Antibody Fv design against a bacterial tRNA-binding protein

Target sequence: MEKIITFEEFTKVDLRVGTIIEVNDFPEARNPSYQMVIDFGSLGTRKSSAQITTLYAKEDLLHRQVVAVVNFPKKQIGKFMSECLVVGAVKDQDVCLLSPEILVKNGSPVV

Starting heavy and light chains, each numbered sequentially: VH: QVQLQESGPGLVAPSQSLSITCTVSGFSLDSYSVNWVRQPPGKGLEWLGMISVLGDSTYNSALKSRLSISKDNSKSQVFLKMNSLHTDDTARYYCARLPTPEDPYWGQGTTVTVSS VL: DIVLTQSPASLSASVGETVTITCRASGNIKDLLAWYQQKQGKSPQLLVYYAQLLADGVPSRFSGSGSGTQYSLKINSLQPDDFGSYYCQHINAKYTFGGGTKLEIK

Predicted starting complex, target first:
Amino acid sequence: MEKIITFEEFTKVDLRVGTIIEVNDFPEARNPSYQMVIDFGSLGTRKSSAQITTLYAKEDLLHRQVVAVVNFPKKQIGKFMSECLVVGAVKDQDVCLLSPEILVKNGSPVV
Amino acid sequence: QVQLQESGPGLVAPSQSLSITCTVSGFSLDSYSVNWVRQPPGKGLEWLGMISVLGDSTYNSALKSRLSISKDNSKSQVFLKMNSLHTDDTARYYCARLPTPEDPYWGQGTTVTVSS
Amino acid sequence: DIVLTQSPASLSASVGETVTITCRASGNIKDLLAWYQQKQGKSPQLLVYYAQLLADGVPSRFSGSGSGTQYSLKINSLQPDDFGSYYCQHINAKYTFGGGTKLEIK
């Protein structure tokens, strides 16, 4: 089912490249998830969680670049404040992360 | 403006413990990790360990048994403790914000001399 | 732990020459490599990160290259201000430094 959007609507979503600099288990989460700290360069660091424990071990994620939406409202999950949404391709119940093919400056926009 | 400043004892006797405090400003320890690096006189840089945003500590494997790193986010302070000092531990000790590769920030460092 | 081996340990060169410093990693570090310059009595300063990206304010005569386990820092048209020590660093959970290269200007 196709929905037509304008370029202006697309640009309302602020997509940025960030680097995962910390990864921890998130035992309070309803579904198996990691907590992450992501560096967006001059935009600062942001915390996020994602259901990516099946496809990724923590060592696979550390210092990996990801694509995230940085302009969603923050979401409190217990004591954890989620500050961005890491995006990926849906594979069954899992999420395959998107990354720049070549390492780029943190905070780089994605268009 | 981001700043880090180390405060240490200067002179310490062998077999005693070293304690150094890193006071940070211009950023929150809730948002950035802090690393410890030392440099013996005339020698290279040696990473000692770090404390993460989320509170986990990681250490140089060769020194792990003697090191403890902790922090107090409300005071903007990071603490390094090293036990069982040797004269080889004489060095300039830095705290630094390293994990954000395009914007590292270093303290001025503090010299610690281990001598009888 | 990853070990970084820099070579040469020291070198002398004249103003205007081009020099290359190498950093070999004991395992694949996936371009997660930084280069620092350190002047006598000063804190290290970032030159290059992610193996090839130039830090802000660093002259374009500096460049980084390499992949996998082999990395290089190249300094074109050496200037007097380039005297000092150079370190590579692995950007990982343990931020390992290379042994350093001392660059002396003739």
């Amino acid at each position: 089912m196709e929905k037509i959007i304008t370029f202006e609507e697309f640009t309302k979503v602020d997509l940025r490249v960030g680097t995962i600099i910390e990864v921890n288990d998130f035992p309070e989460a309803r579904n198996p998830s990691y907590q992450m700290v992501i560096d967006f360069g001059s935009l600062g660091t942001r915390k996020s969680s994602a259901q990516i424990t099946t496809l990724y071990a923590k060592e696979d994620l550390l210092h990996r670049q990801v694509v995230a939406v940085v302009n969603f409202p923050k979401k409190q999950i217990g004591k954890f404040m989620s500050e961005c949404l890491v995006v990926g391709a849906v594979k069954d119940q899992d999420v395959c992360l998107l990354s720049p093919e070549i390492l780029v400056k943190n905070g780089s926009p994605v268009v | 403006q981001v700043q880090l400043q180390e405060s240490g004892p200067g002179l310490v006797a062998p077999s005693q413990s070293l304690s150094i405090t890193c006071t940070v400003s211009g950023f929150s320890l809730d948002s950035y990790s802090v690393n410890w690096v030392r440099q013996p006189p005339g020698k290279g840089l040696e990473w000692l360990g770090m404390i993460s945003v989320l509170g986990d500590s990681t250490y140089n494997s060769a020194l792990k048994s003697r090191l403890s790193i902790s922090k107090d986010n409300s005071k903007s302070q990071v603490f390094l403790k090293m036990n069982s000092l040797h004269t080889d531990d004489t060095a300039r000790y830095y705290c630094a914000r390293l994990p954000t590769p395009e914007d590292p920030y270093w303290g001025q460092g503090t010299t610690v001399t281990v001598s009888s | 732990d990853i070990v970084l081996t820099q070579s040469p340990a020291s070198l002398s060169a004249s103003v205007g020459e081009t020099v290359t410093i190498t950093c070999r990693a004991s395992g694949n570090i996936k371009d997660l490599l930084a280069w620092y310059q350190q002047k006598q009595g000063k804190s290290p300063q970032l030159l290059v990160y992610y193996a090839q990206l130039l830090a802000d304010g660093v002259p374009s005569r500096f460049s980084g290259s390499g992949s996998g386990t082999q990395y290089s820092l190249k300094i074109n048209s050496l200037q007097p201000d380039d005297f000092g020590s150079y370190y590579c660093q692995h950007i990982n959970a343990k931020y390992t430094f290379g042994g350093g290269t001392k660059l002396e200007i003739k």

All structures and binding changes here were computed by a model, and none was measured.

Trial 1. Light Asn92Gly removed a CDR-L3 side chain that only grazed target Leu62 and His63. The calculation favored it, and it became the parent sequence. Gly92 formed a backbone hydrogen bond to His63. Because any residue has a backbone, this suggested a better-seated loop more than a need for glycine itself.

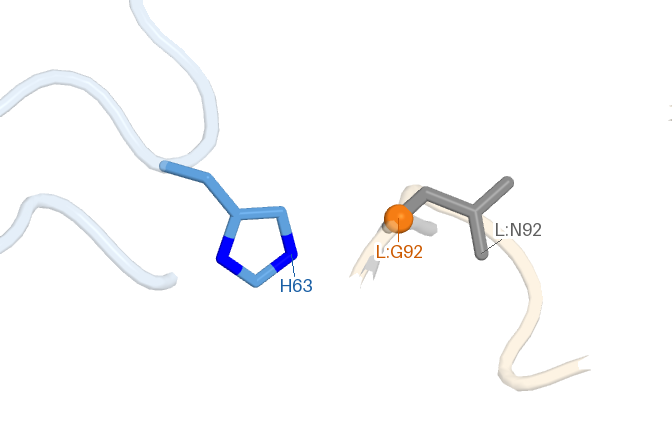
Light Asn92Gly beside target His63, with the old side chain in gray, the new in orange and the target in blue. The close-ups each come from a single predicted structure, whose polar contacts are dashed; the description keeps to bonds found in a majority of the models.

Trial 2. Heavy Ser52Lys + Pro99Leu changed a CDR-H2 serine that hydrogen-bonded to target Glu22 and a CDR-H3 proline with no stable partner. The pair was predicted to be advantageous, and both mutations entered the parent sequence. Lys52 lay against Glu22, and Leu99 against target Ile21. Complementary charge and added hydrophobic contact were both plausible reasons, which this trial could not separate.

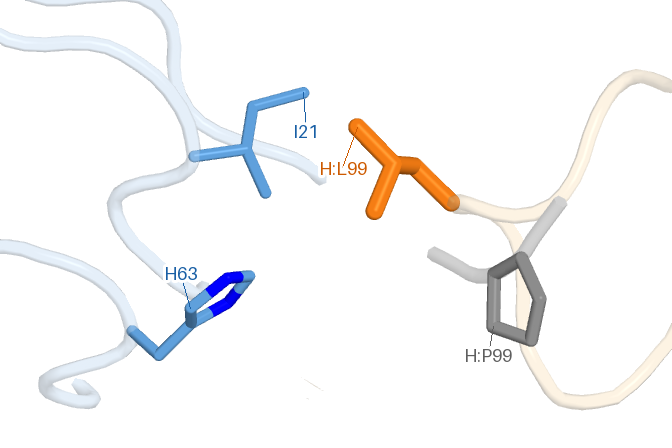
Heavy Pro99Leu with target Ile21 and His63.

Trial 3. Heavy Pro101Ser replaced a CDR-H3 proline that brushed target Asp39 and Asn106. The predicted effect was positive, and the mutation was kept. Ser101 rested on target Lys105 and hydrogen-bonded to Asn106, including its backbone. Light Tyr49 and Tyr95 gained contacts with target Lys105 and His63, respectively, while heavy Leu99 left target Ile21. Unlike proline, serine can donate hydrogen bonds and leaves the backbone flexible, which probably suited this polar target loop.

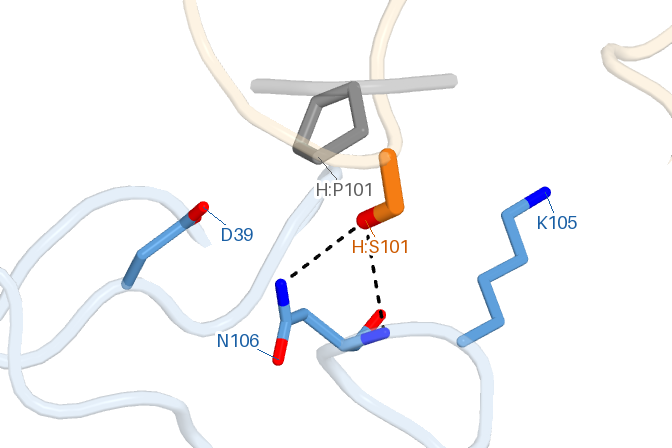
Heavy Pro101Ser with target Asp39, Lys105 and Asn106.

Trial 4. Light Tyr50Leu altered a CDR-L2 residue that hydrogen-bonded to target Thr19 and Asn106 and lay against Leu103 and Val104. It was expected to hurt and was discarded. Leu50 retained only the Leu103 contact, and heavy Ser101 lost its hold on target Lys105 and the Asn106 backbone. Leucine may have fitted poorly where the chains meet the target, though the lost contacts alone did not establish the cause.

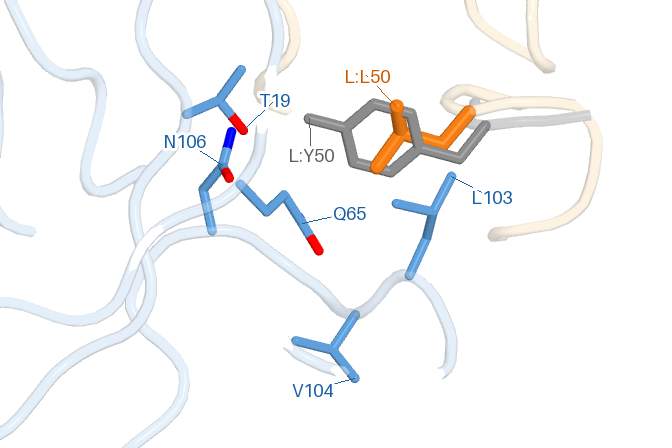
Light Tyr50Leu with target Thr19, Gln65, Leu103, Val104 and Asn106.

Trial 5. Heavy Tyr32Leu + Val53His changed a CDR-H1 tyrosine resting on target Thr45 and a CDR-H2 valine that touched target Glu22 and Val37, with a backbone hydrogen bond to Glu22. By the model, this design was far less likely to bind, and it was dropped. Both new residues kept those contacts, and His53 added a hydrogen bond to Glu22. However, heavy Ser31 lost its backbone bond to target Thr45, and heavy Leu54 lost its backbone bond to Glu22 and its contact with Val37. Either mutation could have pushed these loops off the target's strands.

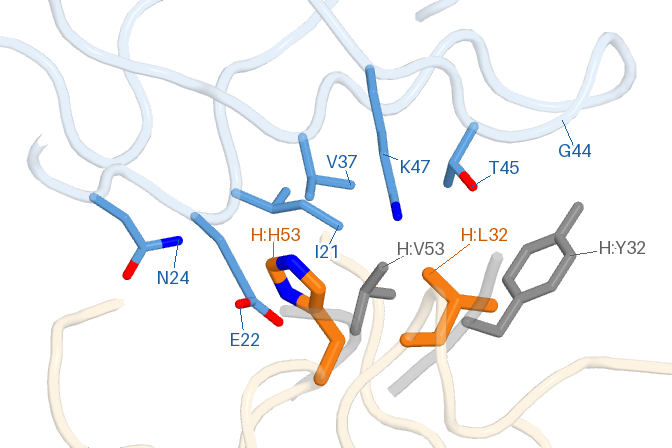
Heavy Tyr32Leu + Val53His with target Ile21, Glu22, Val37, Thr45 and nearby residues.

Trial 6. Heavy Asp30Glu lengthened a CDR-H1 residue whose backbone hydrogen-bonded to target Lys47. Predicted binding was essentially unchanged, so the parent sequence stood. Glu30 made the same bond, as would be expected of a main-chain contact with little dependence on side-chain length.

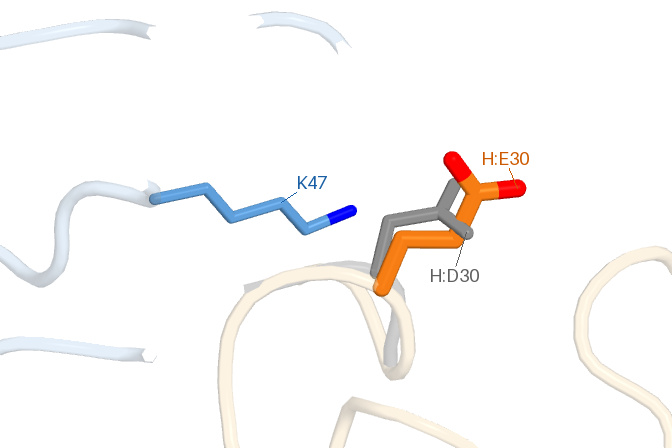
Heavy Asp30Glu beside target Lys47.

Trial 7. Heavy Leu99Arg replaced a leucine that by now sat against target Asp39. It was predicted to be tolerated, without benefit, and was not kept. Arg99 formed a salt bridge with Asp39 and a hydrogen bond to the backbone of target Gly41, while heavy Ser101 lost its bond to the target Asn106 backbone. That loss, or the cost of stripping water from the charges, may have offset the gains.

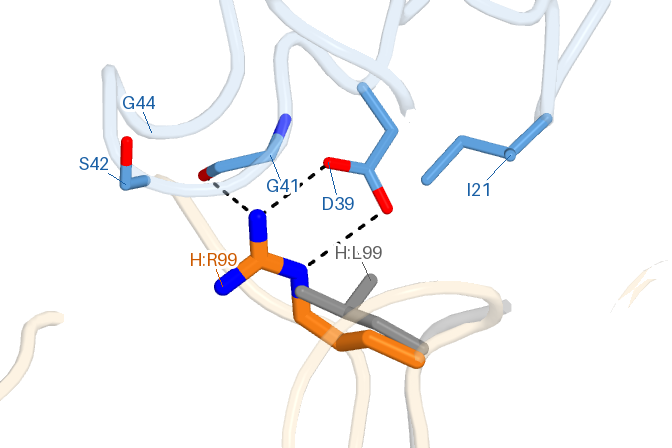
Heavy Leu99Arg with target Ile21, Asp39, Gly41, Ser42 and Gly44.

Trial 8. Light Gly92Asn restored the starting residue where glycine made a backbone hydrogen bond to target His63. The calculation rated the two about equally, and glycine stayed. Asn92 now made the same bond, although light Tyr95 lost contact with His63. In this parent sequence, the bond evidently did not depend on glycine.

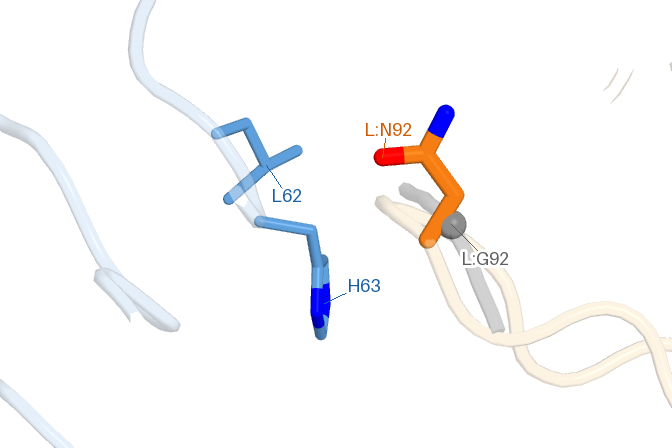
Light Gly92Asn with target Leu62 and His63.

Trial 9. Heavy Val53Arg + Leu54Asn replaced adjacent hydrophobic residues that both made backbone hydrogen bonds to target Glu22 and touched Val37, with Leu54 also reaching Asn24 and Gln35. The pair was predicted to be severely damaging and was rejected. Arg53 formed a salt bridge with Glu22, but Asn54 hardly reached the target. Both backbone bonds disappeared, as did those from heavy Asp30 and Ser31 to target Lys47 and Thr45. A salt bridge apparently could not replace close packing and main-chain bonding, although neither mutation could be blamed alone.

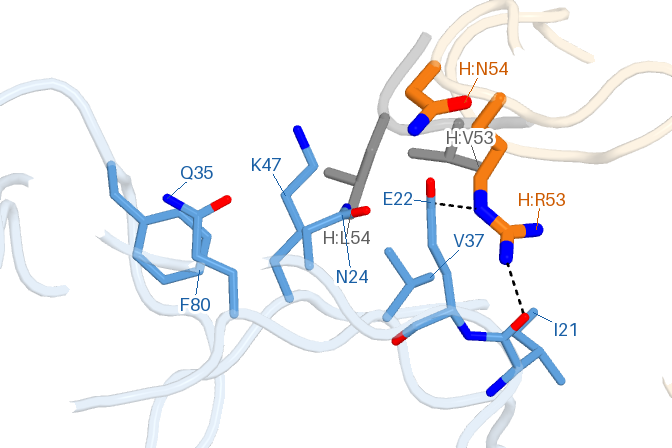
Heavy Val53Arg + Leu54Asn with target Glu22, Asn24, Gln35, Val37 and nearby residues.

Trial 10. Heavy Lys52Ser reverted the lysine lying against target Glu22. The predicted effect was negative, so lysine remained. Ser52 hydrogen-bonded to Glu22, but heavy Leu54 left target Val37 and heavy Ser101 lost part of its hold on the target. This supported a contribution from Lys52 in trial 2, perhaps because its charge suited the space near target Glu22 and heavy Asp56, even without a salt bridge.

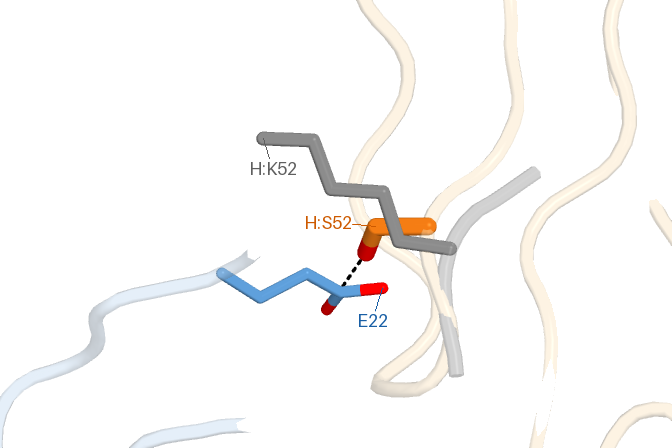
Heavy Lys52Ser beside target Glu22.

Trial 11. Light Ile91Arg changed a CDR-L3 residue in marginal contact with target His63. The calculation disfavored it, and it was set aside. Arg91 gained a backbone hydrogen bond to His63, but heavy Ser101 lost its contacts with target Lys105 and Asn106. The long, charged side chain may have disturbed the neighboring CDR-H3.

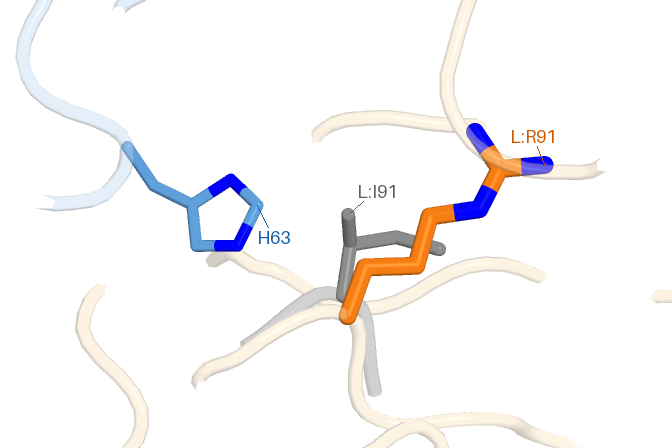
Light Ile91Arg beside target His63.

Trial 12. Heavy Leu54Phe enlarged the residue that covered target Asn24, Gln35 and Val37 and bonded through its backbone to Glu22. It was expected neither to help nor to hurt, and leucine was retained. Phe54 kept those contacts and also lay against target Glu22, Met36, Lys47 and Phe80. The site seemed to have room for a ring, but the contacts did not explain why the wider coverage brought no gain.

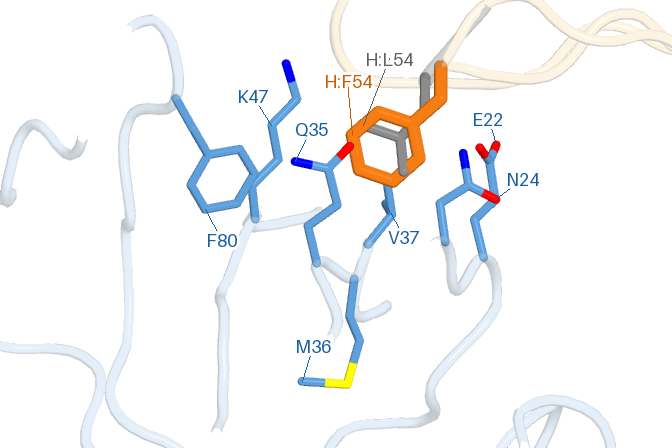
Heavy Leu54Phe with target Glu22, Asn24, Gln35, Met36, Val37, Lys47 and Phe80.

Trial 13. Light Tyr50Pro removed the tyrosine that engaged target Thr19, Leu103, Val104 and Asn106. The predicted effect was about neutral, and the parent sequence was left alone. Pro50 touched only Leu103, while heavy Ser101 gave up target Lys105 and the Asn106 backbone and gained a hydrogen bond to target Asp39. That bond may have compensated, but since leucine had lost the same contacts at position 50, those losses could not by themselves explain trial 4.

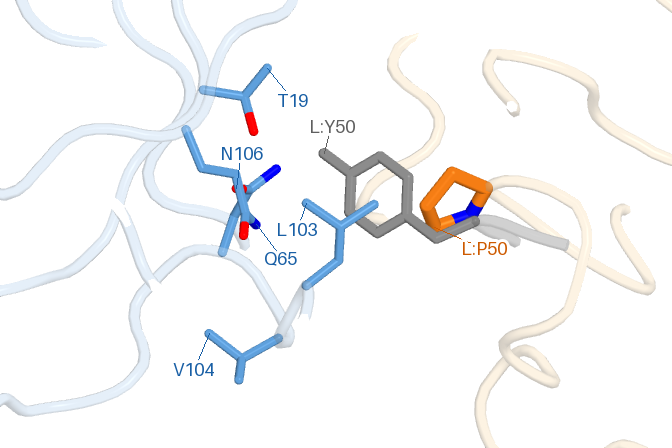
Light Tyr50Pro with target Thr19, Gln65, Leu103, Val104 and Asn106.

Trial 14. Heavy Ser101Asp + light Tyr50His changed two residues that hydrogen-bonded to target Asn106 and lay along the Leu103 to Lys105 stretch. The pair was predicted to be tolerated but no better, and was not adopted. Asp101 still bonded to Asn106, whereas His50 kept only Leu103. New hydrogen bonds from heavy Lys52 to target Asn24 and from the light Ile91 backbone to target His63 may have balanced the losses.

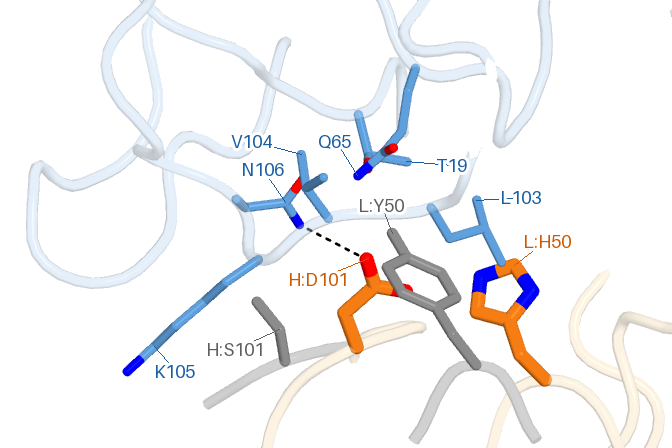
Heavy Ser101Asp + light Tyr50His with target Thr19, Gln65 and Leu103 through Asn106.

Trial 15. Light Asp31Leu + Ala55Leu altered a CDR-L1 residue that skimmed target Leu103 and a CDR-L2 residue with no lasting target contact. By the model, binding was about as likely as before, and neither was carried forward. Leu31 settled against Leu103, Leu55 found no partner, and light Tyr50 lost target Val104. One peripheral hydrophobic contact had seemingly been traded for another.

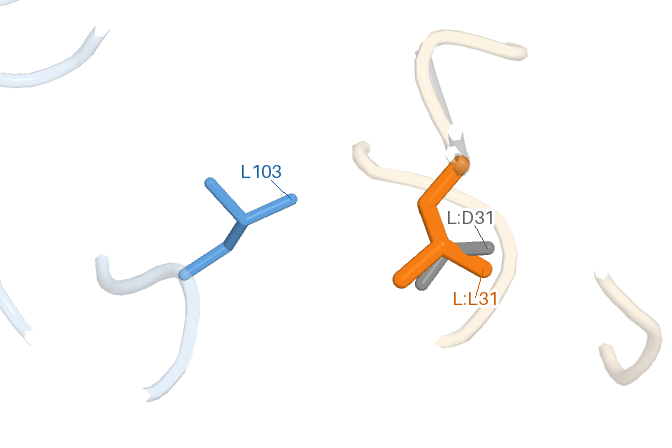
Light Asp31Leu beside target Leu103.

Trial 16. Heavy Asp56Ser replaced a CDR-H2 aspartate that hydrogen-bonded to target Asn24 but sat near the like charge of target Glu22. The calculation showed no clear preference, so aspartate stayed. Ser56 made no stable target contact. Relief of the repulsion and loss of the hydrogen bond probably canceled out.

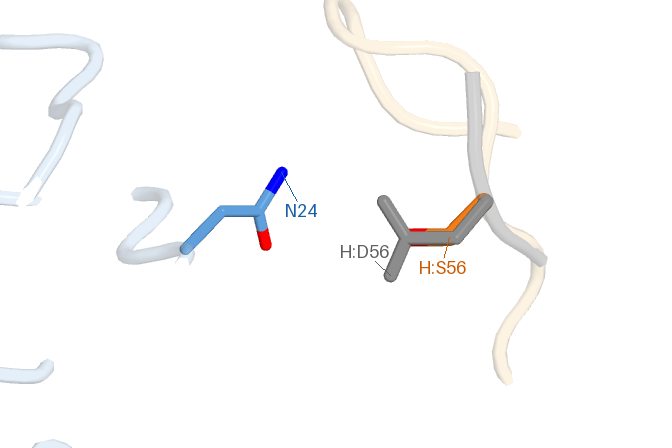
Heavy Asp56Ser beside target Asn24.

Trial 17. Heavy Tyr32Arg + light Gly92Asp changed the tyrosine on target Thr45 and the glycine bonded to target His63. The combination was expected to hurt and was not retained. Both contacts survived, and Arg32 added a salt bridge with target Asp39 and a hydrogen bond to the Gly41 backbone. Heavy Ser101, however, lost target Lys105 and Asn106. A displaced CDR-H3 was a plausible cause, but which mutation was responsible remained unresolved.

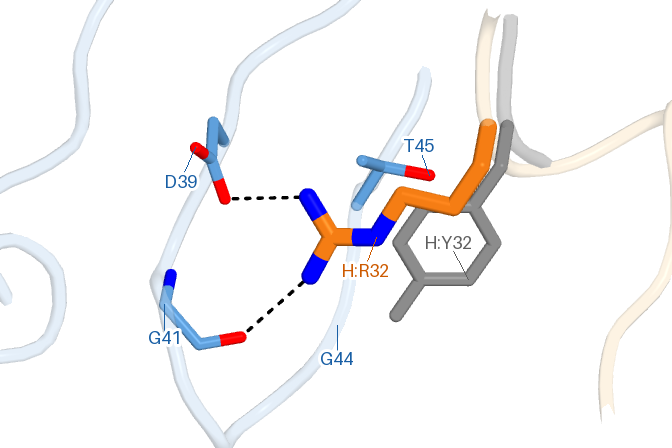
Heavy Tyr32Arg with target Asp39, Gly41, Gly44 and Thr45.

Trial 18. Heavy Ser101Pro + Glu102Asp replaced the serine engaging target Lys105 and Asn106 and a glutamate that touched target Gly41 and hydrogen-bonded to the Ser42 backbone. The pair was predicted to be damaging, and the parent sequence stood. Pro101 only brushed Asp39 and Asn106, and Asp102 only brushed Lys105. The result agreed with trial 3 on proline, though the shorter acid may also have fallen short of Ser42.

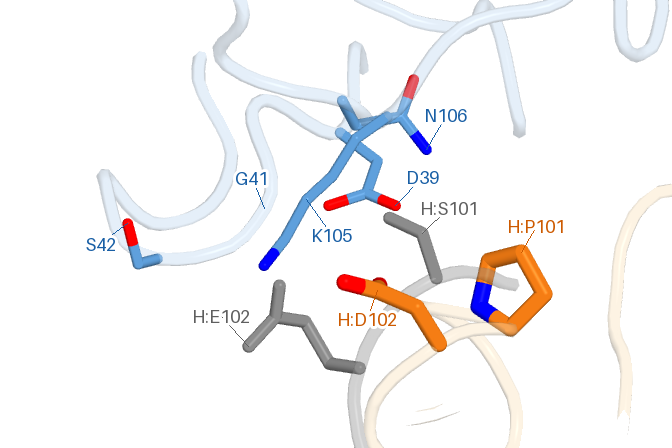
Heavy Ser101Pro + Glu102Asp with target Asp39, Gly41, Ser42, Lys105 and Asn106.

The best design was the parent sequence reached in trial 3, carrying heavy Ser52Lys + Pro99Leu + Pro101Ser and light Asn92Gly. It was predicted to bind far better than the starting design, and its interface was modelled with confidence.

Final sequence: VH: QVQLQESGPGLVAPSQSLSITCTVSGFSLDSYSVNWVRQPPGKGLEWLGMIKVLGDSTYNSALKSRLSISKDNSKSQVFLKMNSLHTDDTARYYCARLLTSEDPYWGQGTTVTVSS VL: DIVLTQSPASLSASVGETVTITCRASGNIKDLLAWYQQKQGKSPQLLVYYAQLLADGVPSRFSGSGSGTQYSLKINSLQPDDFGSYYCQHIGAKYTFGGGTKLEIK

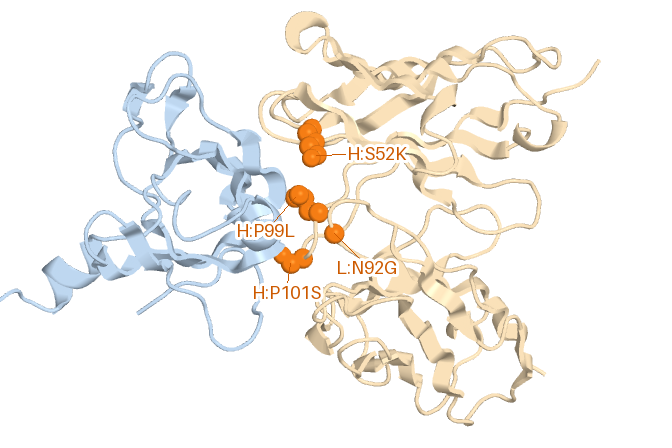
The final complex, with the target in pale blue, the binder in pale orange and side chains that differ from the start as orange spheres.

The predictions favored a binder whose heavy chain lay close against the target's strands, with backbone hydrogen bonds from positions 30 and 31 to target Lys47 and Thr45, and from 53 and 54 to target Glu22. Valine at heavy 53 and leucine or phenylalanine at 54 suited the surface around target Val37, and lysine was preferred to serine at heavy 52. The largest predicted losses came from paired mutations that put a bigger, polar residue at heavy 53 and broke backbone bonds.

At the target's Leu103 to Asn106 loop, the predictions favored a small polar residue at heavy 101, with proline best avoided. Light Tyr50 was preferred to leucine, although its hydrogen bonds were not indispensable. Light Asp56 paired with target Lys105 and heavy Glu102 reached target Ser42, but neither was tested alone. Target His63 accepted a backbone contact from either glycine or asparagine at light 92, while arginine at light 91 was disfavored. New salt bridges to target Glu22 or Asp39 never came with a predicted gain, so the calculation favored preserving the close fit of the loops over adding charged contacts.